# Substitutions in a minibinder against a YfiR family protein

The target is a YfiR family protein from Halochromatium.

Target sequence: MLGALEGLQQRQSADGQLLVVVAHQGSNDAVKQVVSTLEEINQVQGMPLDVKVLPLDDLQTYRGPALSGIFIASVEIEPESLRQLSVVHGVLVFSPFAGHVQAGAVAGIHVTDRILPAINLAQARRAGVRFKAFFLRVAHHAE

Starting binder sequence: MSRSAEEILKELMKEVSKEDDEKSAIAKMLIAGMSLELAHKSDEKEMKELLKKLQESIKEIMS

Backbone model:
Amino acid sequence: MLGALEGLQQRQSADGQLLVVVAHQGSNDAVKQVVSTLEEINQVQGMPLDVKVLPLDDLQTYRGPALSGIFIASVEIEPESLRQLSVVHGVLVFSPFAGHVQAGAVAGIHVTDRILPAINLAQARRAGVRFKAFFLRVAHHAE
Amino acid sequence: MSRSAEEILKELMKEVSKEDDEKSAIAKMLIAGMSLELAHKSDEKEMKELLKKLQESIKEIMS
Repeated sequence: MLGALEGLQQRQSADGQLLVVVAHQGSNDAVKQVVSTLEEINQVQGMPLDVKVLPLDDLQTYRGPALSGIFIASVEIEPESLRQLSVVHGVLVFSPFAGHVQAGAVAGIHVTDRILPAINLAQARRAGVRFKAFFLRVAHHAE
Repeated sequence: MSRSAEEILKELMKEVSKEDDEKSAIAKMLIAGMSLELAHKSDEKEMKELLKKLQESIKEIMS
């Protein structure tokens, strides 16, 4: 997903890393799997990936280094929180959970007879997130 | 999540990580999202169907 964004290099932190926050609101089991998977990715387009875990409450008051993206690791999140996170931070908010892209995440997964990336273009525009043209042609556009 | 599903996910991640292009980035995020989705499933049949769909989708993306 980060590699599908225009201007990704401008989202690096001051030390040249892409900071991705895994946001959770309760159980830790799913967070461990997400972190393990993200750490195996290691870098995007030659930019090192730094993964941190934050509770949603801490993310709402976040004042640290600039974020490159947010990965939602909790199925139980309020739609208003999903909508606000991407706009407040101006970043991609990705959730793999059914219904979250429709509720306000910027990107997610669409599952039919295939698994495709899904995007919420209205929310992407609100957050200032732009996707490359090839990705817009591949992705399922949710409302 | 079963041990074989976890092994398949790790193999998929290693295979897509051989490349560092836009298709690989999309594939990595799908694998990450599906590992989380699979962790929430308790129905083994549903897990196997999702995993098969994921493998097919990754092959199409990387081709």

All structures and binding outcomes here are computed predictions, not measurements.

## Alanine in place of Leu36

The starting binder has no reliable placement on the target, so its Leu36, in helix 2, has no assignable contacts. The alanine design scores far above it and becomes the parent, the base for further substitutions. Ala36 rests against target Phe97, suggesting that a small side chain lets the helix settle.

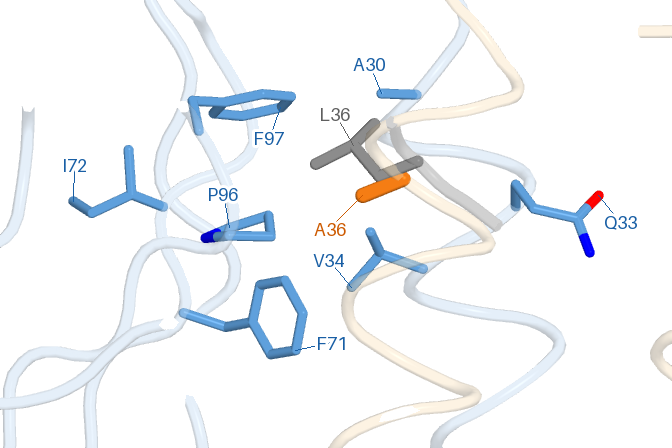
Alanine in place of Leu36 near target Phe71 and Phe97, with the old side chain gray, the new orange and target residues blue. Throughout, dashed lines are the polar contacts of just the one model drawn; the text follows the consensus of the predictions, so the two can differ.

## Tyrosine in place of Ser35

Binder Ser35 lies against target Gln33. Tyrosine is expected to hurt greatly, so serine stays. The ring still meets Gln33, but binder Leu30 and Met34 lose contact with target Leu116 and Ile109, respectively, perhaps because its bulk shifts the helix.

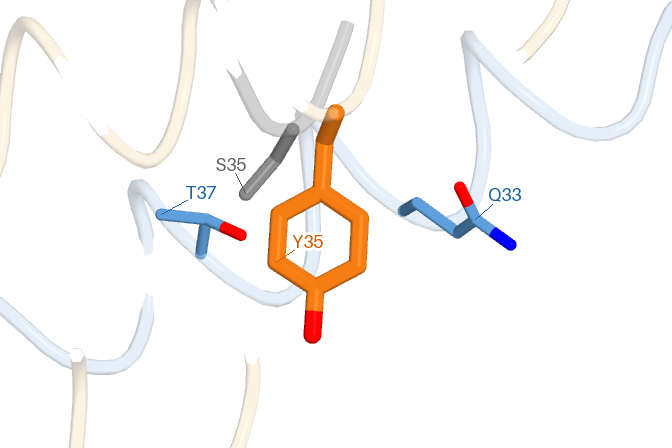
Tyrosine in place of Ser35, beside target Gln33 and Thr37.

## Glutamate in place of Ile26, alanine in place of Leu50

Binder Ile26 sits among target Pro117, Phe134, Phe135 and Val138, while Leu50 in helix 3 grazes target Val111 and Ile115. This design scores far below the parent and is dropped. No dependable binding mode remains, plausibly because burying a charge in that hydrophobic patch is costly, though Ala50 may contribute.

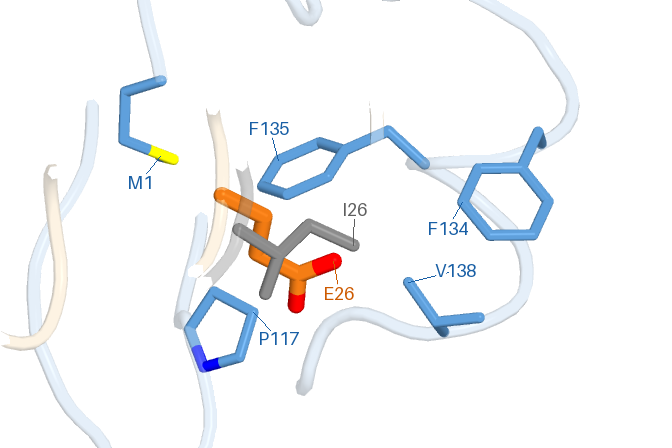
Glutamate in place of Ile26, near target Pro117, Phe134 and Phe135.

## Lysine in place of Met13, leucine in place of Glu22, glutamine in place of His40

In the parent, Met13 contacts target Glu40 and Ile41, Glu22 meets target Phe134, and His40 touches target Val75 and Phe97. The combination is expected to hurt badly and is discarded. The binder's placement becomes uncertain, leaving no contacts to show which substitution is responsible.

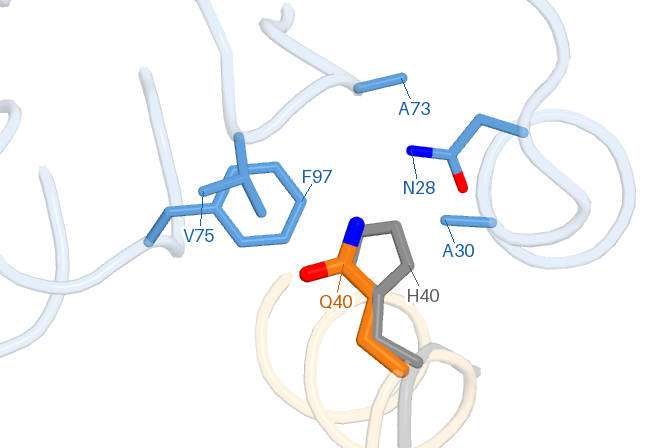
Glutamine in place of His40, near target Val75 and Phe97.

## Alanine in place of Glu22, arginine in place of Leu30, phenylalanine in place of Met34

Along binder helix 2, Glu22 touches target Phe134, Leu30 covers target Ile115, Leu116 and Pro117, and Met34 meets target Ile109 and Ile115. The result scores far below the parent, which stands. No convincing complex is predicted; charged arginine against a nonpolar strand is one possible cause.

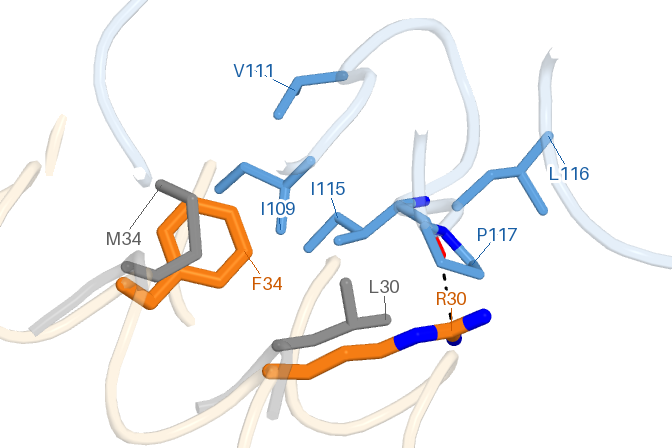
Arginine in place of Leu30 and phenylalanine in place of Met34, near target Ile109 and Ile115.

## Tryptophan in place of Met29, glutamate in place of Ala32

Binder Met29 touches target Met1, Phe94 and Pro117; a turn along helix 2, Ala32 meets target Thr37 and Phe71. Together the substitutions are expected to help greatly, and both carry forward.

Trp29 keeps methionine's partners, adds target Ala4, Ala107, Gly108, Phe131 and Phe135, and hydrogen-bonds to the Gly108 backbone. Glu32 hydrogen-bonds to the backbone of target Met1 and lies against target Leu38 and Ile41. The indole probably fills a hydrophobic pocket more completely while anchoring its NH, but neither substitution is tested alone.

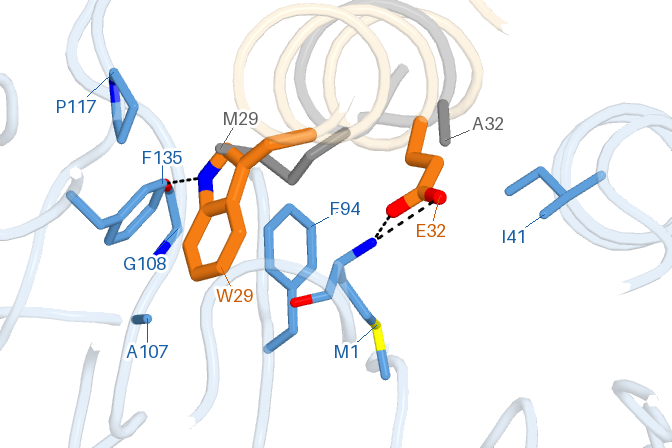
Tryptophan in place of Met29 and glutamate in place of Ala32, with target Met1, Phe94, Gly108 and Phe135.

## Aspartate in place of Lys14, leucine in place of Ala36

Binder Lys14 only brushes target Glu40, whereas Ala36 now sits against target Phe71 and Phe97. The pair scores far below the parent and is rejected. Asp14 makes no lasting contact, and Leu36 trades the aromatic rings for target Val34 and Pro96, again suggesting too little room for leucine.

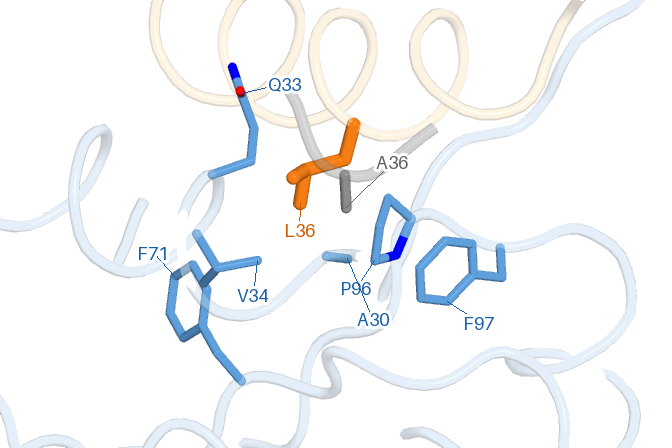
Leucine in place of Ala36, among target Val34, Phe71, Pro96 and Phe97.

## Aspartate in place of Glu6

Glu6, in binder helix 1, skims target Gln33. Shortening it is expected to hurt, so glutamate remains. Asp6 packs against Gln33, but binder Met1 loses that partner and Ser35 loses its hydrogen bond to target Thr37, which may outweigh the gain.

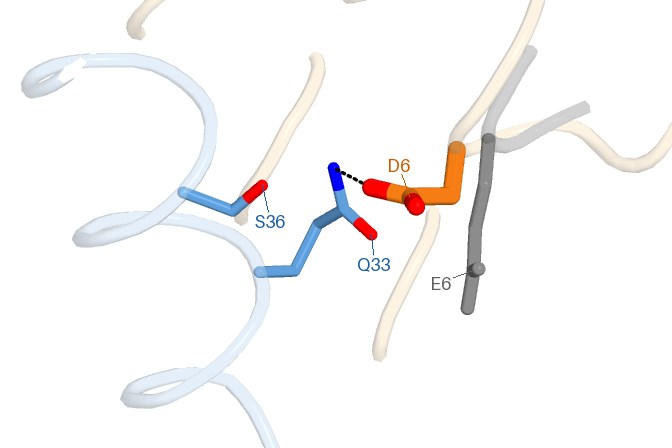
Aspartate in place of Glu6, near target Gln33 and Ser36.

## Arginine in place of Lys14, leucine in place of Ser17, arginine in place of Glu37

On the binder, Lys14 hardly reaches target Glu40, Ser17 has no consistent partner, and Glu37 lies against target Pro96 and Phe97. This design scores above the parent and replaces it.

Arg14 stays peripheral, while Leu17 meets target Glu40 and Ile41. Arg37 hydrogen-bonds to the backbone of target Pro96 and reaches target Ala98 and Val111. Both the added packing and arginine's ability to donate to a backbone carbonyl could contribute.

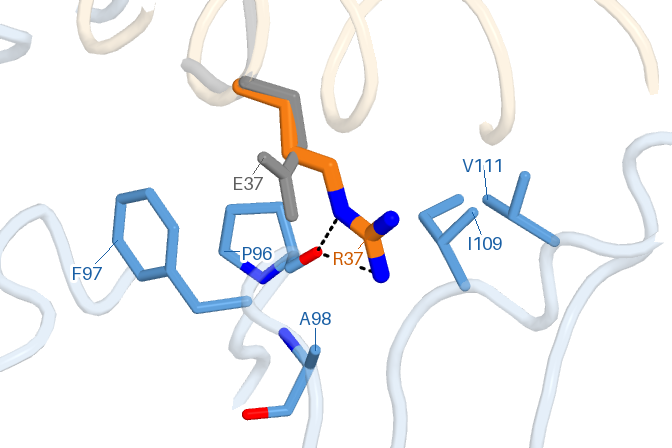
Arginine in place of Glu37, with target Pro96, Ala98 and Val111.

## Tyrosine in place of Leu17, isoleucine in place of Ala36, lysine in place of Glu60

Binder Leu17 contacts target Glu40 and Ile41, Ala36 touches target Phe71 and Pro96, and Glu60 forms a salt bridge with target Arg114. These substitutions are expected to hurt severely, and none is kept. Tyr17 retains only Ile41, Ile36 brings bulk to an apparently tight site, and Lys60 puts positive charge beside Arg114. Crowding and repulsion are both plausible causes.

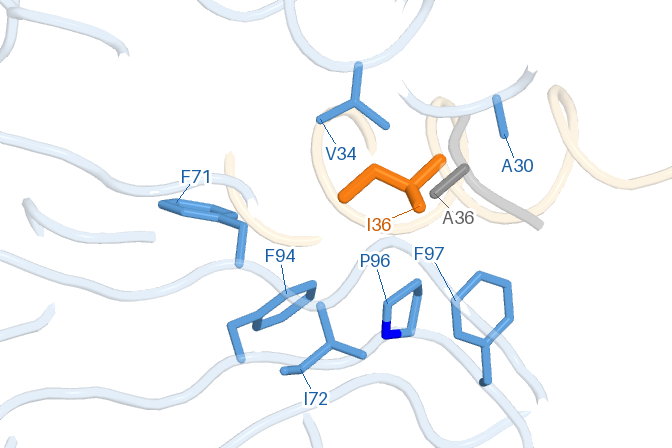
Isoleucine in place of Ala36, among target Val34, Phe94, Pro96 and Phe97.

## Leucine in place of Trp29, tryptophan in place of Met34, tyrosine in place of Ser57

Binder Trp29 occupies its pocket, Met34 touches target Ile115, and Ser57 in helix 3 hydrogen-bonds to that residue's backbone. Scoring far below the parent, the design is set aside. Leu29 reaches less of the pocket and lacks the bond to target Gly108, while Tyr57 exchanges its bond for contact with target Leu116. Trp34 adds target Val111, apparently too little to compensate.

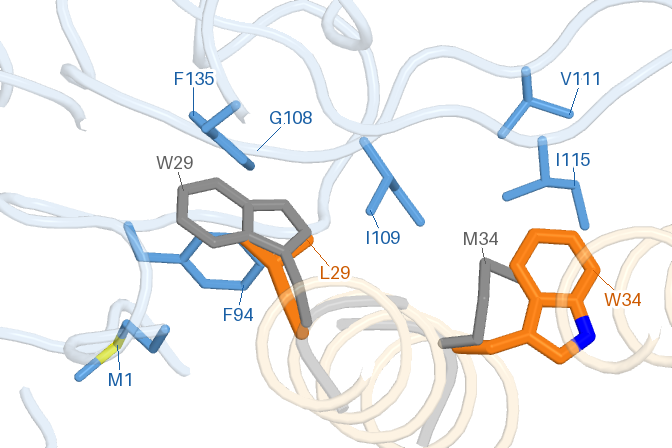
Leucine in place of Trp29 and tryptophan in place of Met34, with target Phe94, Gly108, Val111 and Ile115.

## Glycine in place of Leu9, proline in place of Leu30

Binder Leu9 grazes target Gln33, and Leu30 spans target Ile115 through Pro117. The pair is expected to hurt greatly and is not retained. Gly9 has no stable contact, and Pro30 keeps only Ile115. Both residues tend to destabilize helices, so the fold may suffer too.

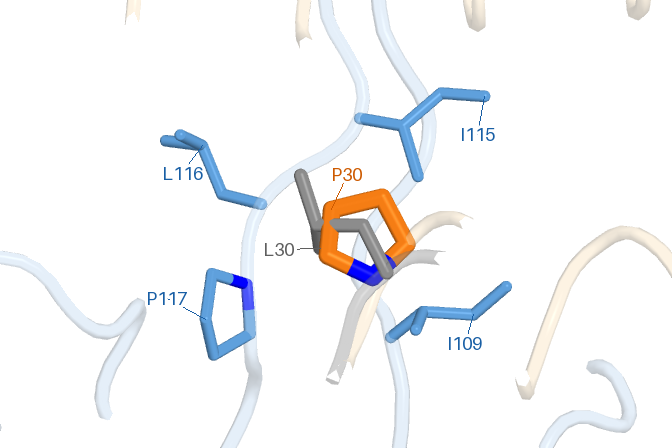
Proline in place of Leu30, beside target Ile115, Leu116 and Pro117.

## Alanine in place of His40

Binder His40 leans on target Val75 and Phe97. Alanine scores about level with the parent, which is kept. Ala40 scarcely reaches either residue, suggesting that this packing contributes little.

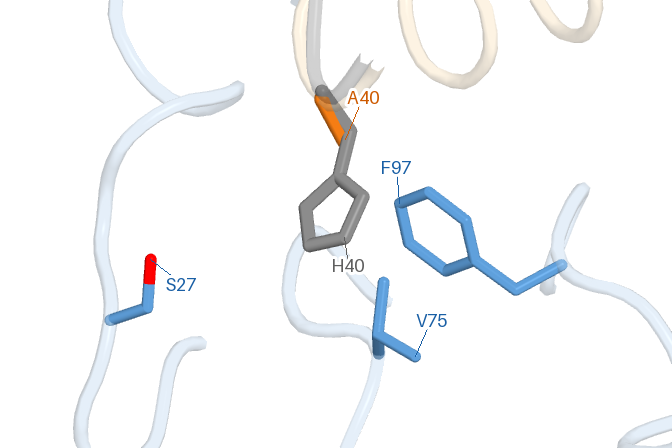
Alanine in place of His40, near target Val75 and Phe97.

## Arginine in place of Glu32, phenylalanine in place of Ser57

Binder Glu32 and Ser57 hydrogen-bond to the backbones of target Met1 and Ile115, respectively. The new design scores far below the parent, so both stay. Arg32 retains only target Ile41, and Phe57 meets target Leu116, Pro117 and Val138. New hydrophobic contact seemingly cannot repay the lost bonds.

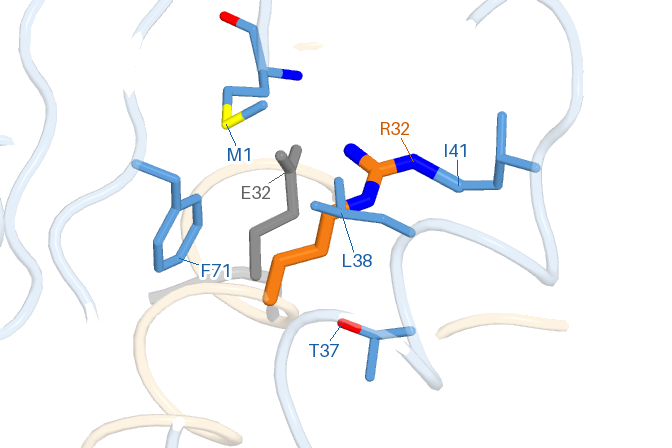
Arginine in place of Glu32, near target Met1 and Ile41.

## Alanine in place of Met34, isoleucine in place of Leu38

Binder Met34 rests on target Ile115, while binder Leu38 has no persistent target contact. The substitutions are expected to help, and both enter the parent. Ala34 only brushes target Ile109 and Ile115, and Ile38 stays off the interface. Elsewhere, binder Ser35 and His40 gain hydrogen bonds to target Thr37 and Asp29, respectively, so helix 2 may seat better.

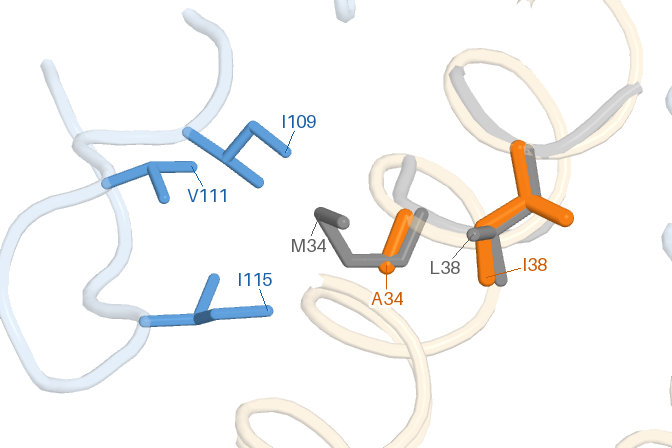
Alanine in place of Met34 and isoleucine in place of Leu38, with target Ile109, Val111 and Ile115.

## Threonine in place of Ile61

Ile61, in binder helix 3, makes no regular contact with the target. Threonine is expected to make little difference and is not adopted. It likewise finds no partner, which probably explains the tolerance.

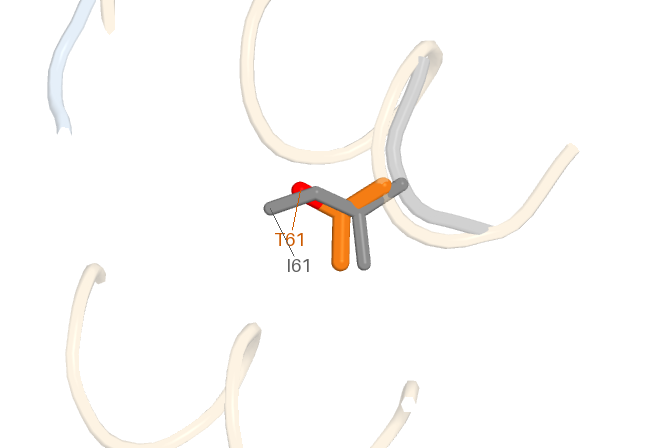
Threonine in place of Ile61, with no target residue near enough to draw.

## Lysine in place of Leu30, lysine in place of Ser42

Binder Leu30 covers target Ile115 through Pro117, while Ser42 sits in a loop without a steady partner. This design scores far below the parent and is dropped. Its placement becomes unreliable, as with Arg30, suggesting that charge suits this strand poorly, although neither case isolates position 30.

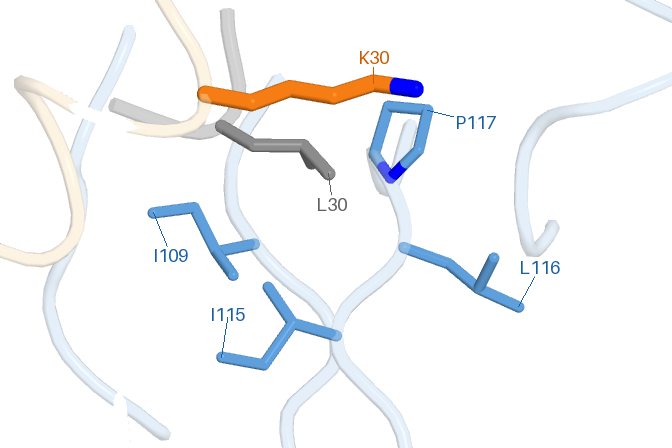
Lysine in place of Leu30, beside target Ile115, Leu116 and Pro117.

## What the predictions favor

The best design overall carries Arg14, Leu17, Trp29, Glu32, Ala34, Ala36, Arg37 and Ile38. It scores far above the start and has a confidently predicted interface.

Its sequence: MSRSAEEILKELMREVLKEDDEKSAIAKWLIEGASARIAHKSDEKEMKELLKKLQESIKEIMS

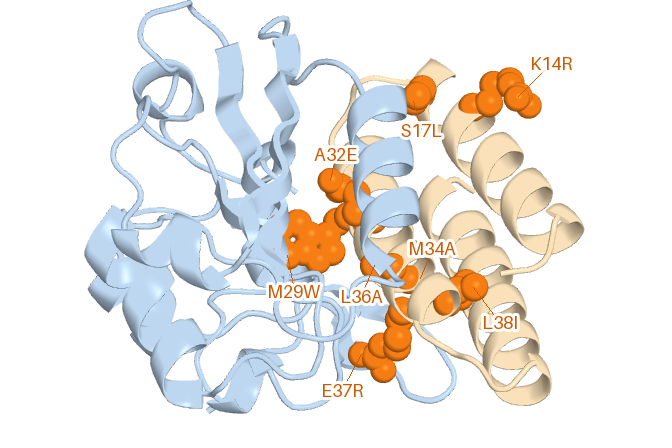
The final complex, with the target pale blue, the binder pale orange and side chains that differ from the start as orange spheres.

Binder helix 2 carries most of the modelled interface. The predictions favor nonpolar side chains at 26 and 30, tryptophan in the pocket at 29, and small residues at 35, 36 and perhaps 34. Single substitutions support Ser35 and Ala36; the other preferences are inferred from combinations.

Around this core, they favor hydrogen bonds to the target's backbone from binder Glu32, Arg37 and Ser57, an acid at 60 facing target Arg114, and leucine at 17 against target Ile41. They disfavor charge at binder positions 26 and 30, proline within helix 2, aspartate at 6, and bulk at 35, 36 or 57.